User: The target is a SpoIIAA-like protein from Flavobacteriaceae.

Target sequence: MTSIQTDQNIVYTIAEGQLDDEDYNRIIPLLKEKIDNFGKVRWYFEMKDFTGWTFSAMWKDLKFDVKNRNNLERVAMVGDKTWEKQLTQLMKPFTEAEIKFYESEDREKARYWIKAITDEDQ

Starting minibinder: DELEEIIEDLDEFDKDELKIILSRFDGMAKIMIKGQIEEAEESNNEEAYKKAKKDEKMAEEILKKIKKKIKELEEEEQ

A model of the two together, with the target as the first chain:
Amino acid sequence: MTSIQTDQNIVYTIAEGQLDDEDYNRIIPLLKEKIDNFGKVRWYFEMKDFTGWTFSAMWKDLKFDVKNRNNLERVAMVGDKTWEKQLTQLMKPFTEAEIKFYESEDREKARYWIKAITDEDQ
Amino acid sequence: DELEEIIEDLDEFDKDELKIILSRFDGMAKIMIKGQIEEAEESNNEEAYKKAKKDEKMAEEILKKIKKKIKELEEEEQ
Repeated sequence: MTSIQTDQNIVYTIAEGQLDDEDYNRIIPLLKEKIDNFGKVRWYFEMKDFTGWTFSAMWKDLKFDVKNRNNLERVAMVGDKTWEKQLTQLMKPFTEAEIKFYESEDREKARYWIKAITDEDQ
Repeated sequence: DELEEIIEDLDEFDKDELKIILSRFDGMAKIMIKGQIEEAEESNNEEAYKKAKKDEKMAEEILKKIKKKIKELEEEEQ
């Protein structure tokens, strides 16, 4: 299950439970639209009672990330489980995007950072 | 079904991309499945445990297919 909102060059996703193909069929077109319109996209990804991905969803995520790794500007990962933080560390060496992990209690800091216009706004 | 979809997609990527995919898939699947097993054990949920073990087996099959494709591409370079 995912809840999606967009604003300018940002896609906000809140993932609950397990993400499947249908979730990624909704997310990926929006990410691509932001890339088409702005050149790069910022992605806020909050994990709420999150159990992971189906393999098909994981595969779609990997395909998108590999093909578009130069079109991601910022990724904010928000979660509260140790393995969620470990996933964030896994992503860092494979992309040029700035990636930050925030604990759930710091989600407002994540939302501020993802909107920041420049590094000076941090 | 999921395995077939992934196999069909492997031709979309070059060797360097597949090495990235292999490393990321291996890490993501292991981290996620370990988390699922631990949660199933903590809750004494036998059905969730069996599902996680089945998923572990599927992840191993997917890794084998990705590795096989990489090896084929390396052999083509010789």

Expert: All the structures and binding effects discussed here come from computation rather than measurement.

User: What does D9W/L10V do to the binder?

Expert: Predicted affinity decreases. In the binder's first helix, Asp9 hydrogen-bonds to the target's Trp59 and forms a salt bridge with Lys63. Tryptophan lies against Ser56 and Trp59 but makes neither bond, while Val10 keeps leucine's contact with Trp59. The lost polar pairing may be the cost, though the two mutations are not separated.

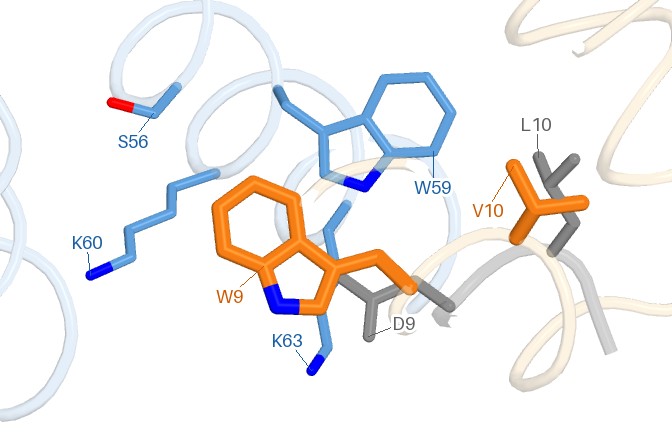
D9W/L10V near Ser56, Trp59 and Lys63, with old side chains gray, new ones orange and target residues blue. Throughout, dashed lines are the polar contacts of just the one model drawn; the text follows the consensus of the predictions, so the two can differ.

User: And S23A/I62V?

Expert: Predicted binding is essentially unchanged. Ala23, in the second helix, touches the target's Phe94 as serine does, and Val62, in the third, still meets its Phe55. The missing hydroxyl and methyl groups seem to matter little. The starting design remains the parent sequence.

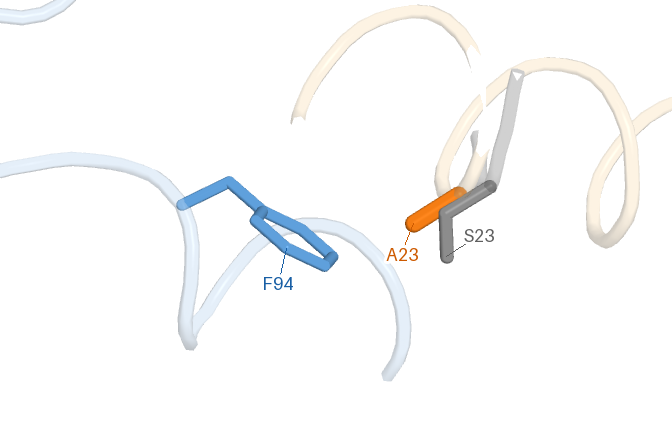
S23A beside the target's Phe94.

User: What about E5L/E17Q/F25Y/Q36K?

Expert: This variant is predicted to bind much more weakly. Leu5 loses the hydrogen bond to the target's Ser56, Gln17 the salt bridge to Lys67, and Lys36 the hydrogen bond to the Thr51 backbone. Tyr25 keeps the target's Met58 and Leu62 but leaves Phe55. The losses are too scattered to blame on one mutation.

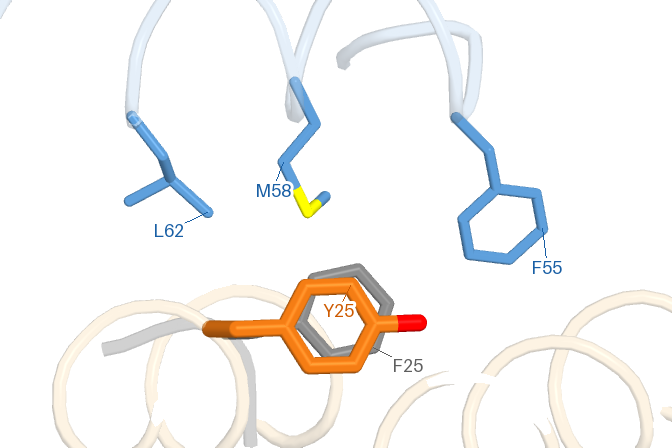
F25Y among the target's Phe55, Met58 and Leu62.

User: How does R24K/I33V fare?

Expert: It comes out about level in the prediction. The binder's Arg24 forms salt bridges with the target's Asp61 and Asp65. Lysine keeps the one to Asp65 and still lies against Leu62 and Phe94, suggesting that the Asp61 pairing is dispensable. Position 33 hardly reaches the target either way. The parent sequence stays.

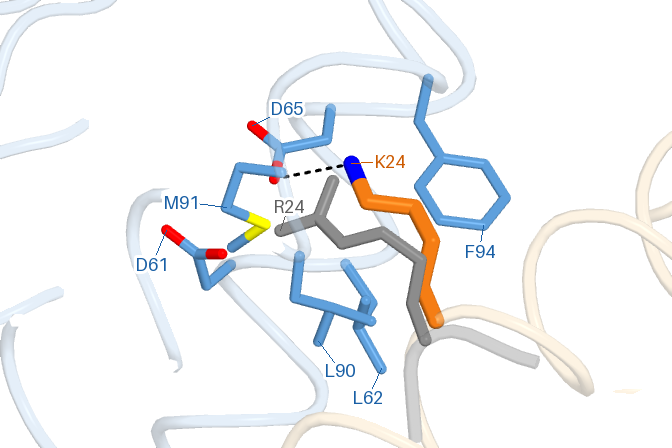
R24K with the target's Asp61, Leu62, Asp65 and Phe94.

User: What happens with I31R/M32K?

Expert: Predicted binding is reduced. The binder's Ile31 rests on the target's Trp83, Gln86 and Leu87, of which arginine keeps only Trp83. Lys32 stays by Trp53 and Met58, but the binder's Gln36 and Glu39 lose their bonds to Thr51 and Lys81. Two positive charges probably suit this largely nonpolar patch poorly.

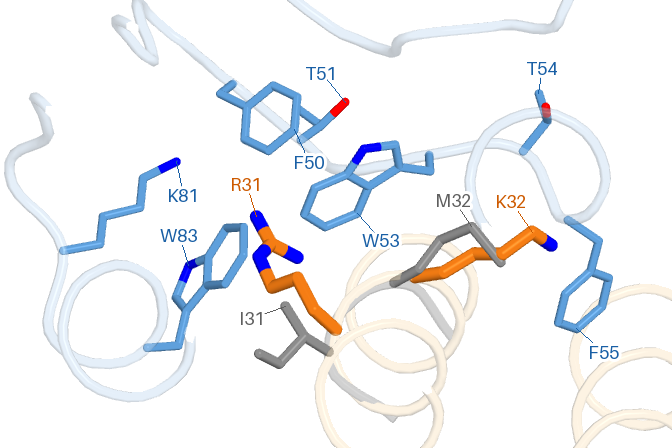
I31R/M32K near the target's Trp53, Lys81 and Trp83, with the old binder laid onto the new pose.

User: And the step with E2L/R24L?

Expert: Predicted affinity increases, and this becomes the parent sequence. Leu24 gives up arginine's salt bridges but adds the target's Leu90 and Met91 to its contacts with Leu62 and Phe94. Leu2 trades a hydrogen bond to the Ser56 backbone for contact with Phe55. Covering more hydrophobic surface plausibly outweighs the lost bonds, though either mutation could be responsible.

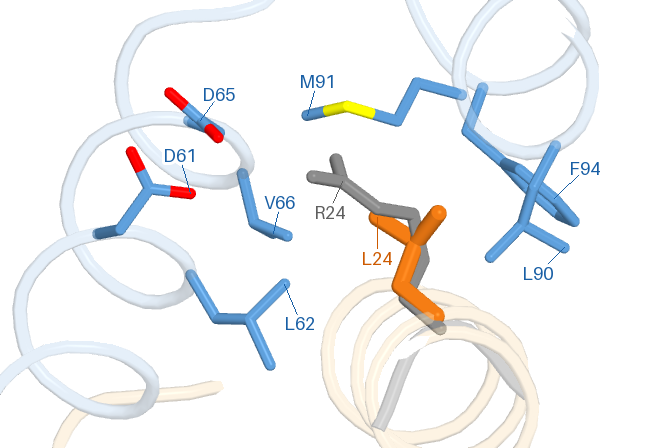
R24L amid the target's Leu62, Leu90, Met91 and Phe94.

User: What does F13H/L24M/M28H/D55Q do?

Expert: It falls far behind in the prediction. His13, in the loop after the binder's first helix, loses the target's Val66. Met24 loses Leu90 and Met91, and His28 loses Trp53 and Leu62, while Gln55 still touches Phe55. Thinner hydrophobic packing, with polar histidines facing greasy surfaces, is a likely explanation.

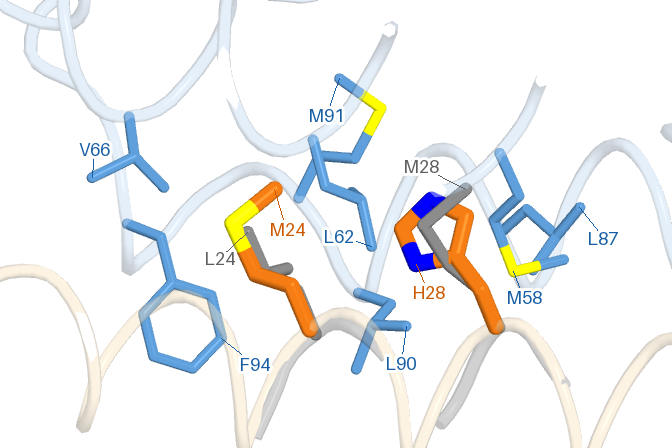
L24M/M28H near the target's Met58, Leu62, Leu90 and Met91.

User: How about G27I/A29V?

Expert: The pair is predicted to bind more weakly. The binder's Gly27 and Ala29 only graze the target, whereas Ile27 meets its Leu90 and Val29 its Met58. However, the binder's Met28 loses Leu62 and its Met32 loses Gly52. The added bulk may keep the second helix from settling as closely.

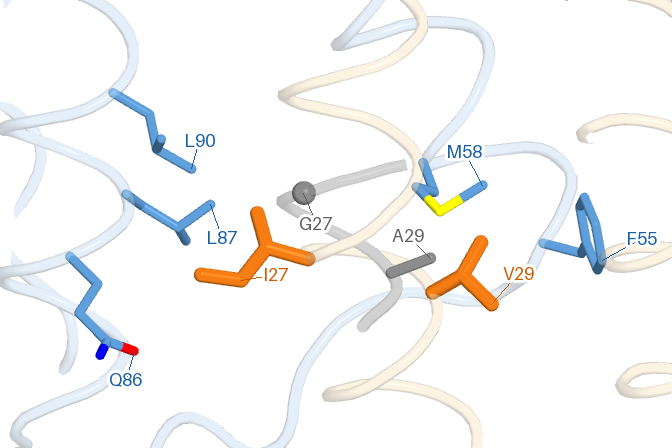
G27I/A29V facing the target's Phe55, Met58 and Leu90.

User: What is the effect of I21L/M28I/M32Y/A59S?

Expert: Predicted binding is improved, so these mutations join the parent sequence. Tyr32 keeps methionine's contacts, reaches the target's Trp83 and Leu87, and hydrogen-bonds to the Trp53 backbone. Leu21 adds Leu62 to its contacts with Trp59 and Val66. Ile28 covers less than methionine, keeping only the target's Met58 and Leu62, and Ser59 stays against Phe55. The wider reach at 21 and 32 may explain the gain, but neither is isolated.

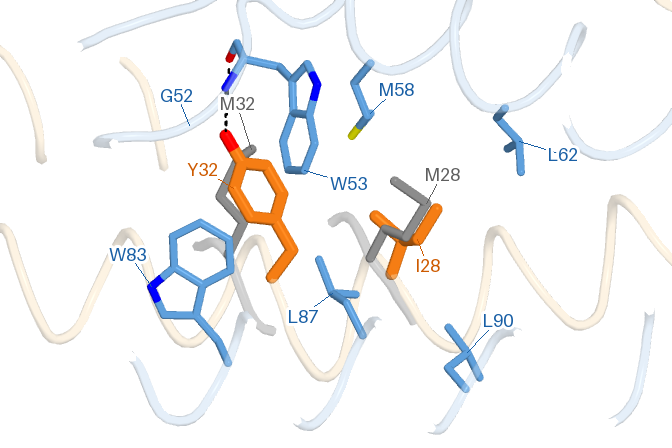
M28I/M32Y with the target's Trp53, Met58, Leu62, Trp83 and Leu87.

User: And E12Q/F25L/I31T/Y32E?

Expert: Predicted affinity is about the same, and the parent sequence is kept. Gln12 loses the salt bridge to the target's Lys63, and Leu25 exchanges Phe55 and Trp59 for Met58. Thr31 retains only Gln86, and Glu32 only Trp53 and Trp83. The contacts do not explain why so much loss is tolerated.

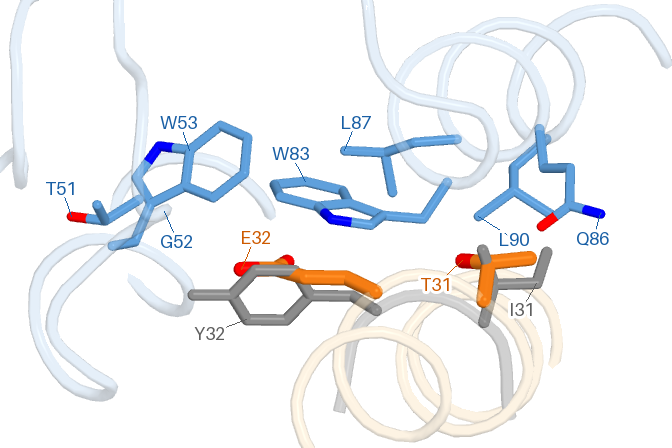
I31T/Y32E near the target's Trp53, Trp83 and Gln86.

User: What about L2Y/I31W/M58R/I62K?

Expert: This step comes out behind in the prediction. Trp31 touches the same residues as isoleucine, and the binder's Arg58 gains a hydrogen bond to the target's Ser56. But Tyr2 makes no lasting contact, and the binder's Ile6 and Asp9 lose interactions with Trp59. The first helix may be loosened, while Arg58 and Lys62 bring charge against the target's nonpolar Phe55.

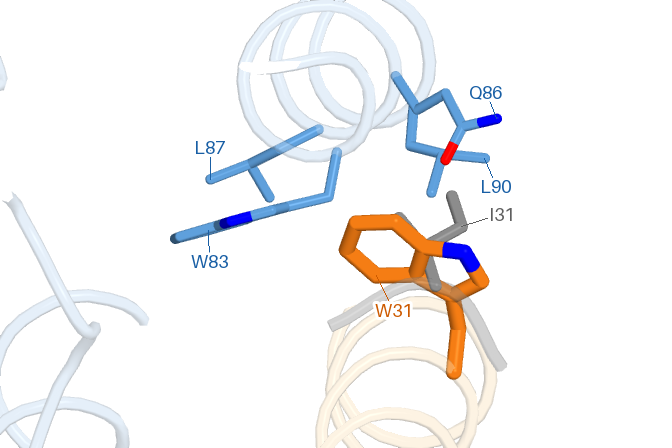
I31W against the target's Trp83, Gln86, Leu87 and Leu90.

User: How does L21P/S23T/Q36E/K51Y do?

Expert: Predicted affinity decreases sharply. Pro21 gives up most of leucine's packing on the target's Trp59, Leu62 and Val66, and proline, lacking a backbone NH, tends to disrupt helices. Glu36 and Tyr51 also lose hydrogen bonds to the backbone of Thr51 and Trp53, respectively. Thr23 keeps its contact with Phe94.

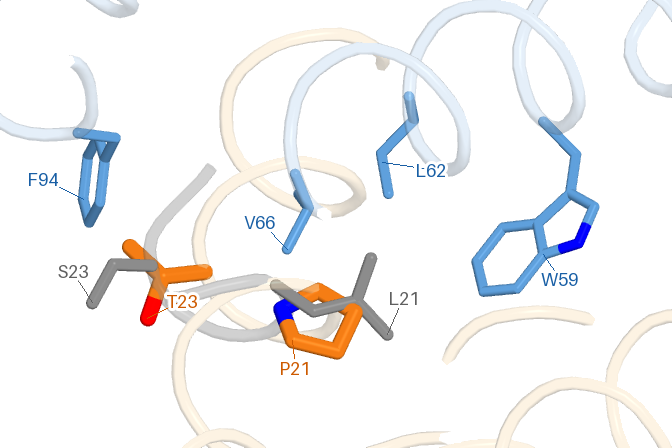
L21P/S23T with the target's Trp59, Leu62, Val66 and Phe94.

User: What does E12K/L21A/L24I/G27A change?

Expert: Binding is predicted to be weaker. Ala21 only brushes the target's Leu62 and Val66, Ile24 loses Leu90 and Phe94, and Lys12 cannot form a salt bridge with Lys63. Ala27 gains contact with Leu90, which apparently does not make up for the reduced packing.

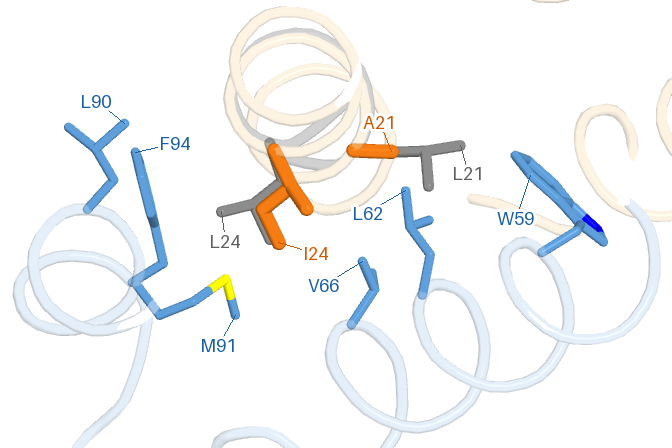
L21A/L24I near the target's Trp59, Leu62, Val66, Leu90 and Phe94.

User: And I28K/E39D?

Expert: Predicted binding is reduced. Lys28 gains a salt bridge to the target's Asp61 and touches Leu87, but leaves Leu62. Asp39 keeps its bonds to Lys81 and Trp83, with less packing on Lys81. Placing a charge among hydrophobic residues may cost more than the salt bridge returns.

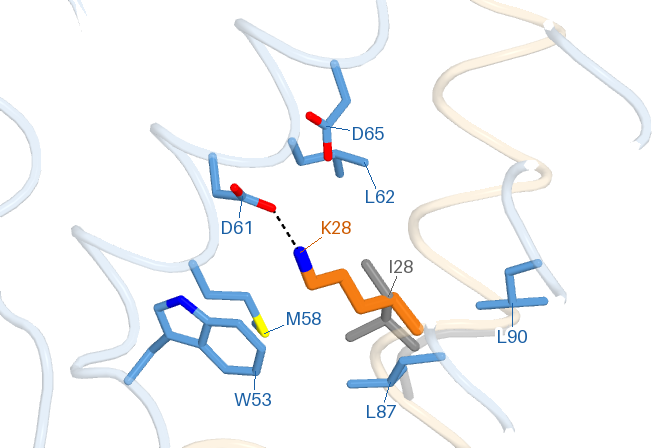
I28K among the target's Met58, Asp61, Leu62 and Leu87.

User: What happens with L21I/G27M?

Expert: It is predicted to bind far more weakly. Ile21 loses the target's Leu62. Met27 reaches Leu90 and Phe94, but the binder's Ile28 loses Leu62 and its Ile31 loses Leu90. Since the starting design also has Ile21, crowding at position 27 is a reasonable suspect, though untested alone.

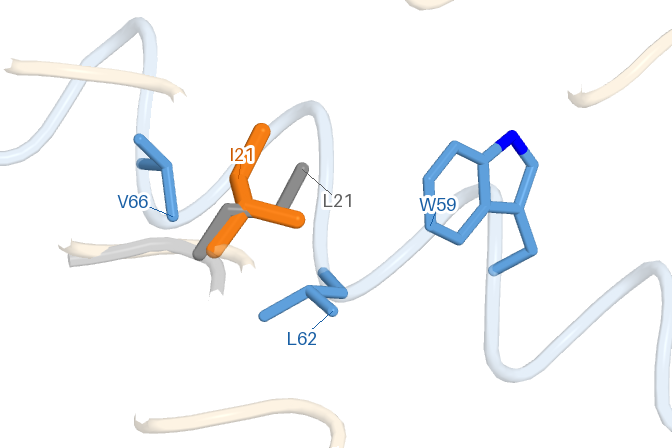
L21I beside the target's Trp59, Leu62 and Val66.

User: How about I20V/L21P?

Expert: The predicted drop in affinity is large. Val20 keeps the target's Phe94 and swaps Arg69 for Val66. Pro21 touches only Val66, leaving Trp59 and Leu62, and the binder's Ile28 also loses Leu62. Both Pro21 variants fall far behind, consistent with lost packing and a strained helix.

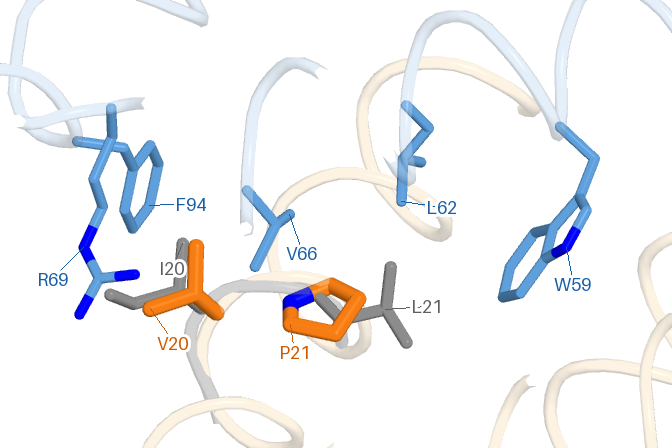
I20V/L21P near the target's Trp59, Leu62, Val66, Arg69 and Phe94.

User: And I31A/Y32E?

Expert: Predicted binding is greatly reduced. Ala31 scarcely reaches the target's Trp83, Gln86 and Leu87. Glu32 keeps the hydrogen bond to the Trp53 backbone but loses Met58 and Leu87. Because Glu32 is tolerated alongside Thr31, Leu25 and Gln12, it is unlikely to explain this alone. Shrinking position 31 further may leave the patch too bare.

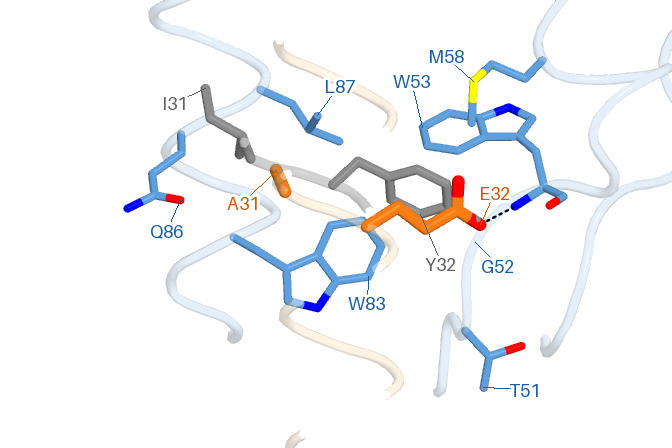
I31A/Y32E with the target's Trp53, Met58, Trp83 and Leu87.

User: Which design is best overall?

Expert: The parent sequence carrying E2L/I21L/R24L/M28I/M32Y/A59S, which is predicted to bind much more tightly than the starting design, with a confidently modelled interface.

Final sequence: DLLEEIIEDLDEFDKDELKILLSLFDGIAKIYIKGQIEEAEESNNEEAYKKAKKDEKMSEEILKKIKKKIKELEEEEQ

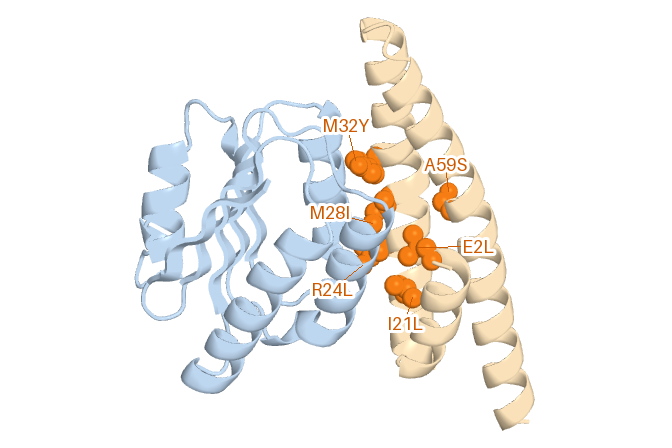
The final complex, with the target pale blue, the binder pale orange and side chains that differ from the start as orange spheres.

User: What does this target want from a binder?

Expert: The predictions favor a hydrophobic stripe along the binder's second helix, although every step combines mutations, so individual preferences are inferred. Leucines at 21 and 24 cover the target's Trp59, Leu62, Val66, Leu90, Met91 and Phe94. Position 28 suits a nonpolar side chain against the target's Met58 and Leu62. Ile31 and Tyr32 cover the patch around Trp53, Trp83 and Leu87, though smaller polar residues pass there in one combination.

Around this stripe, the favored design sets the binder's Leu2, Ile6, Phe25, Met58 and Ile62 against the target's Phe55, and Phe13 against Val66. Polar residues line the rim: the binder's Asp9, Glu17 and Glu39 pair with the target's Lys63, Lys67 and Lys81, while Gln36 and Lys51 bond to its backbone.

The predictions argue against proline or alanine at binder position 21, anything bulkier than glycine at 27, histidine or lysine at 28, positive charges at 31 and 32, and alanine at 31 alongside Glu32. A new contact appears worthwhile only when the neighboring hydrophobic packing survives.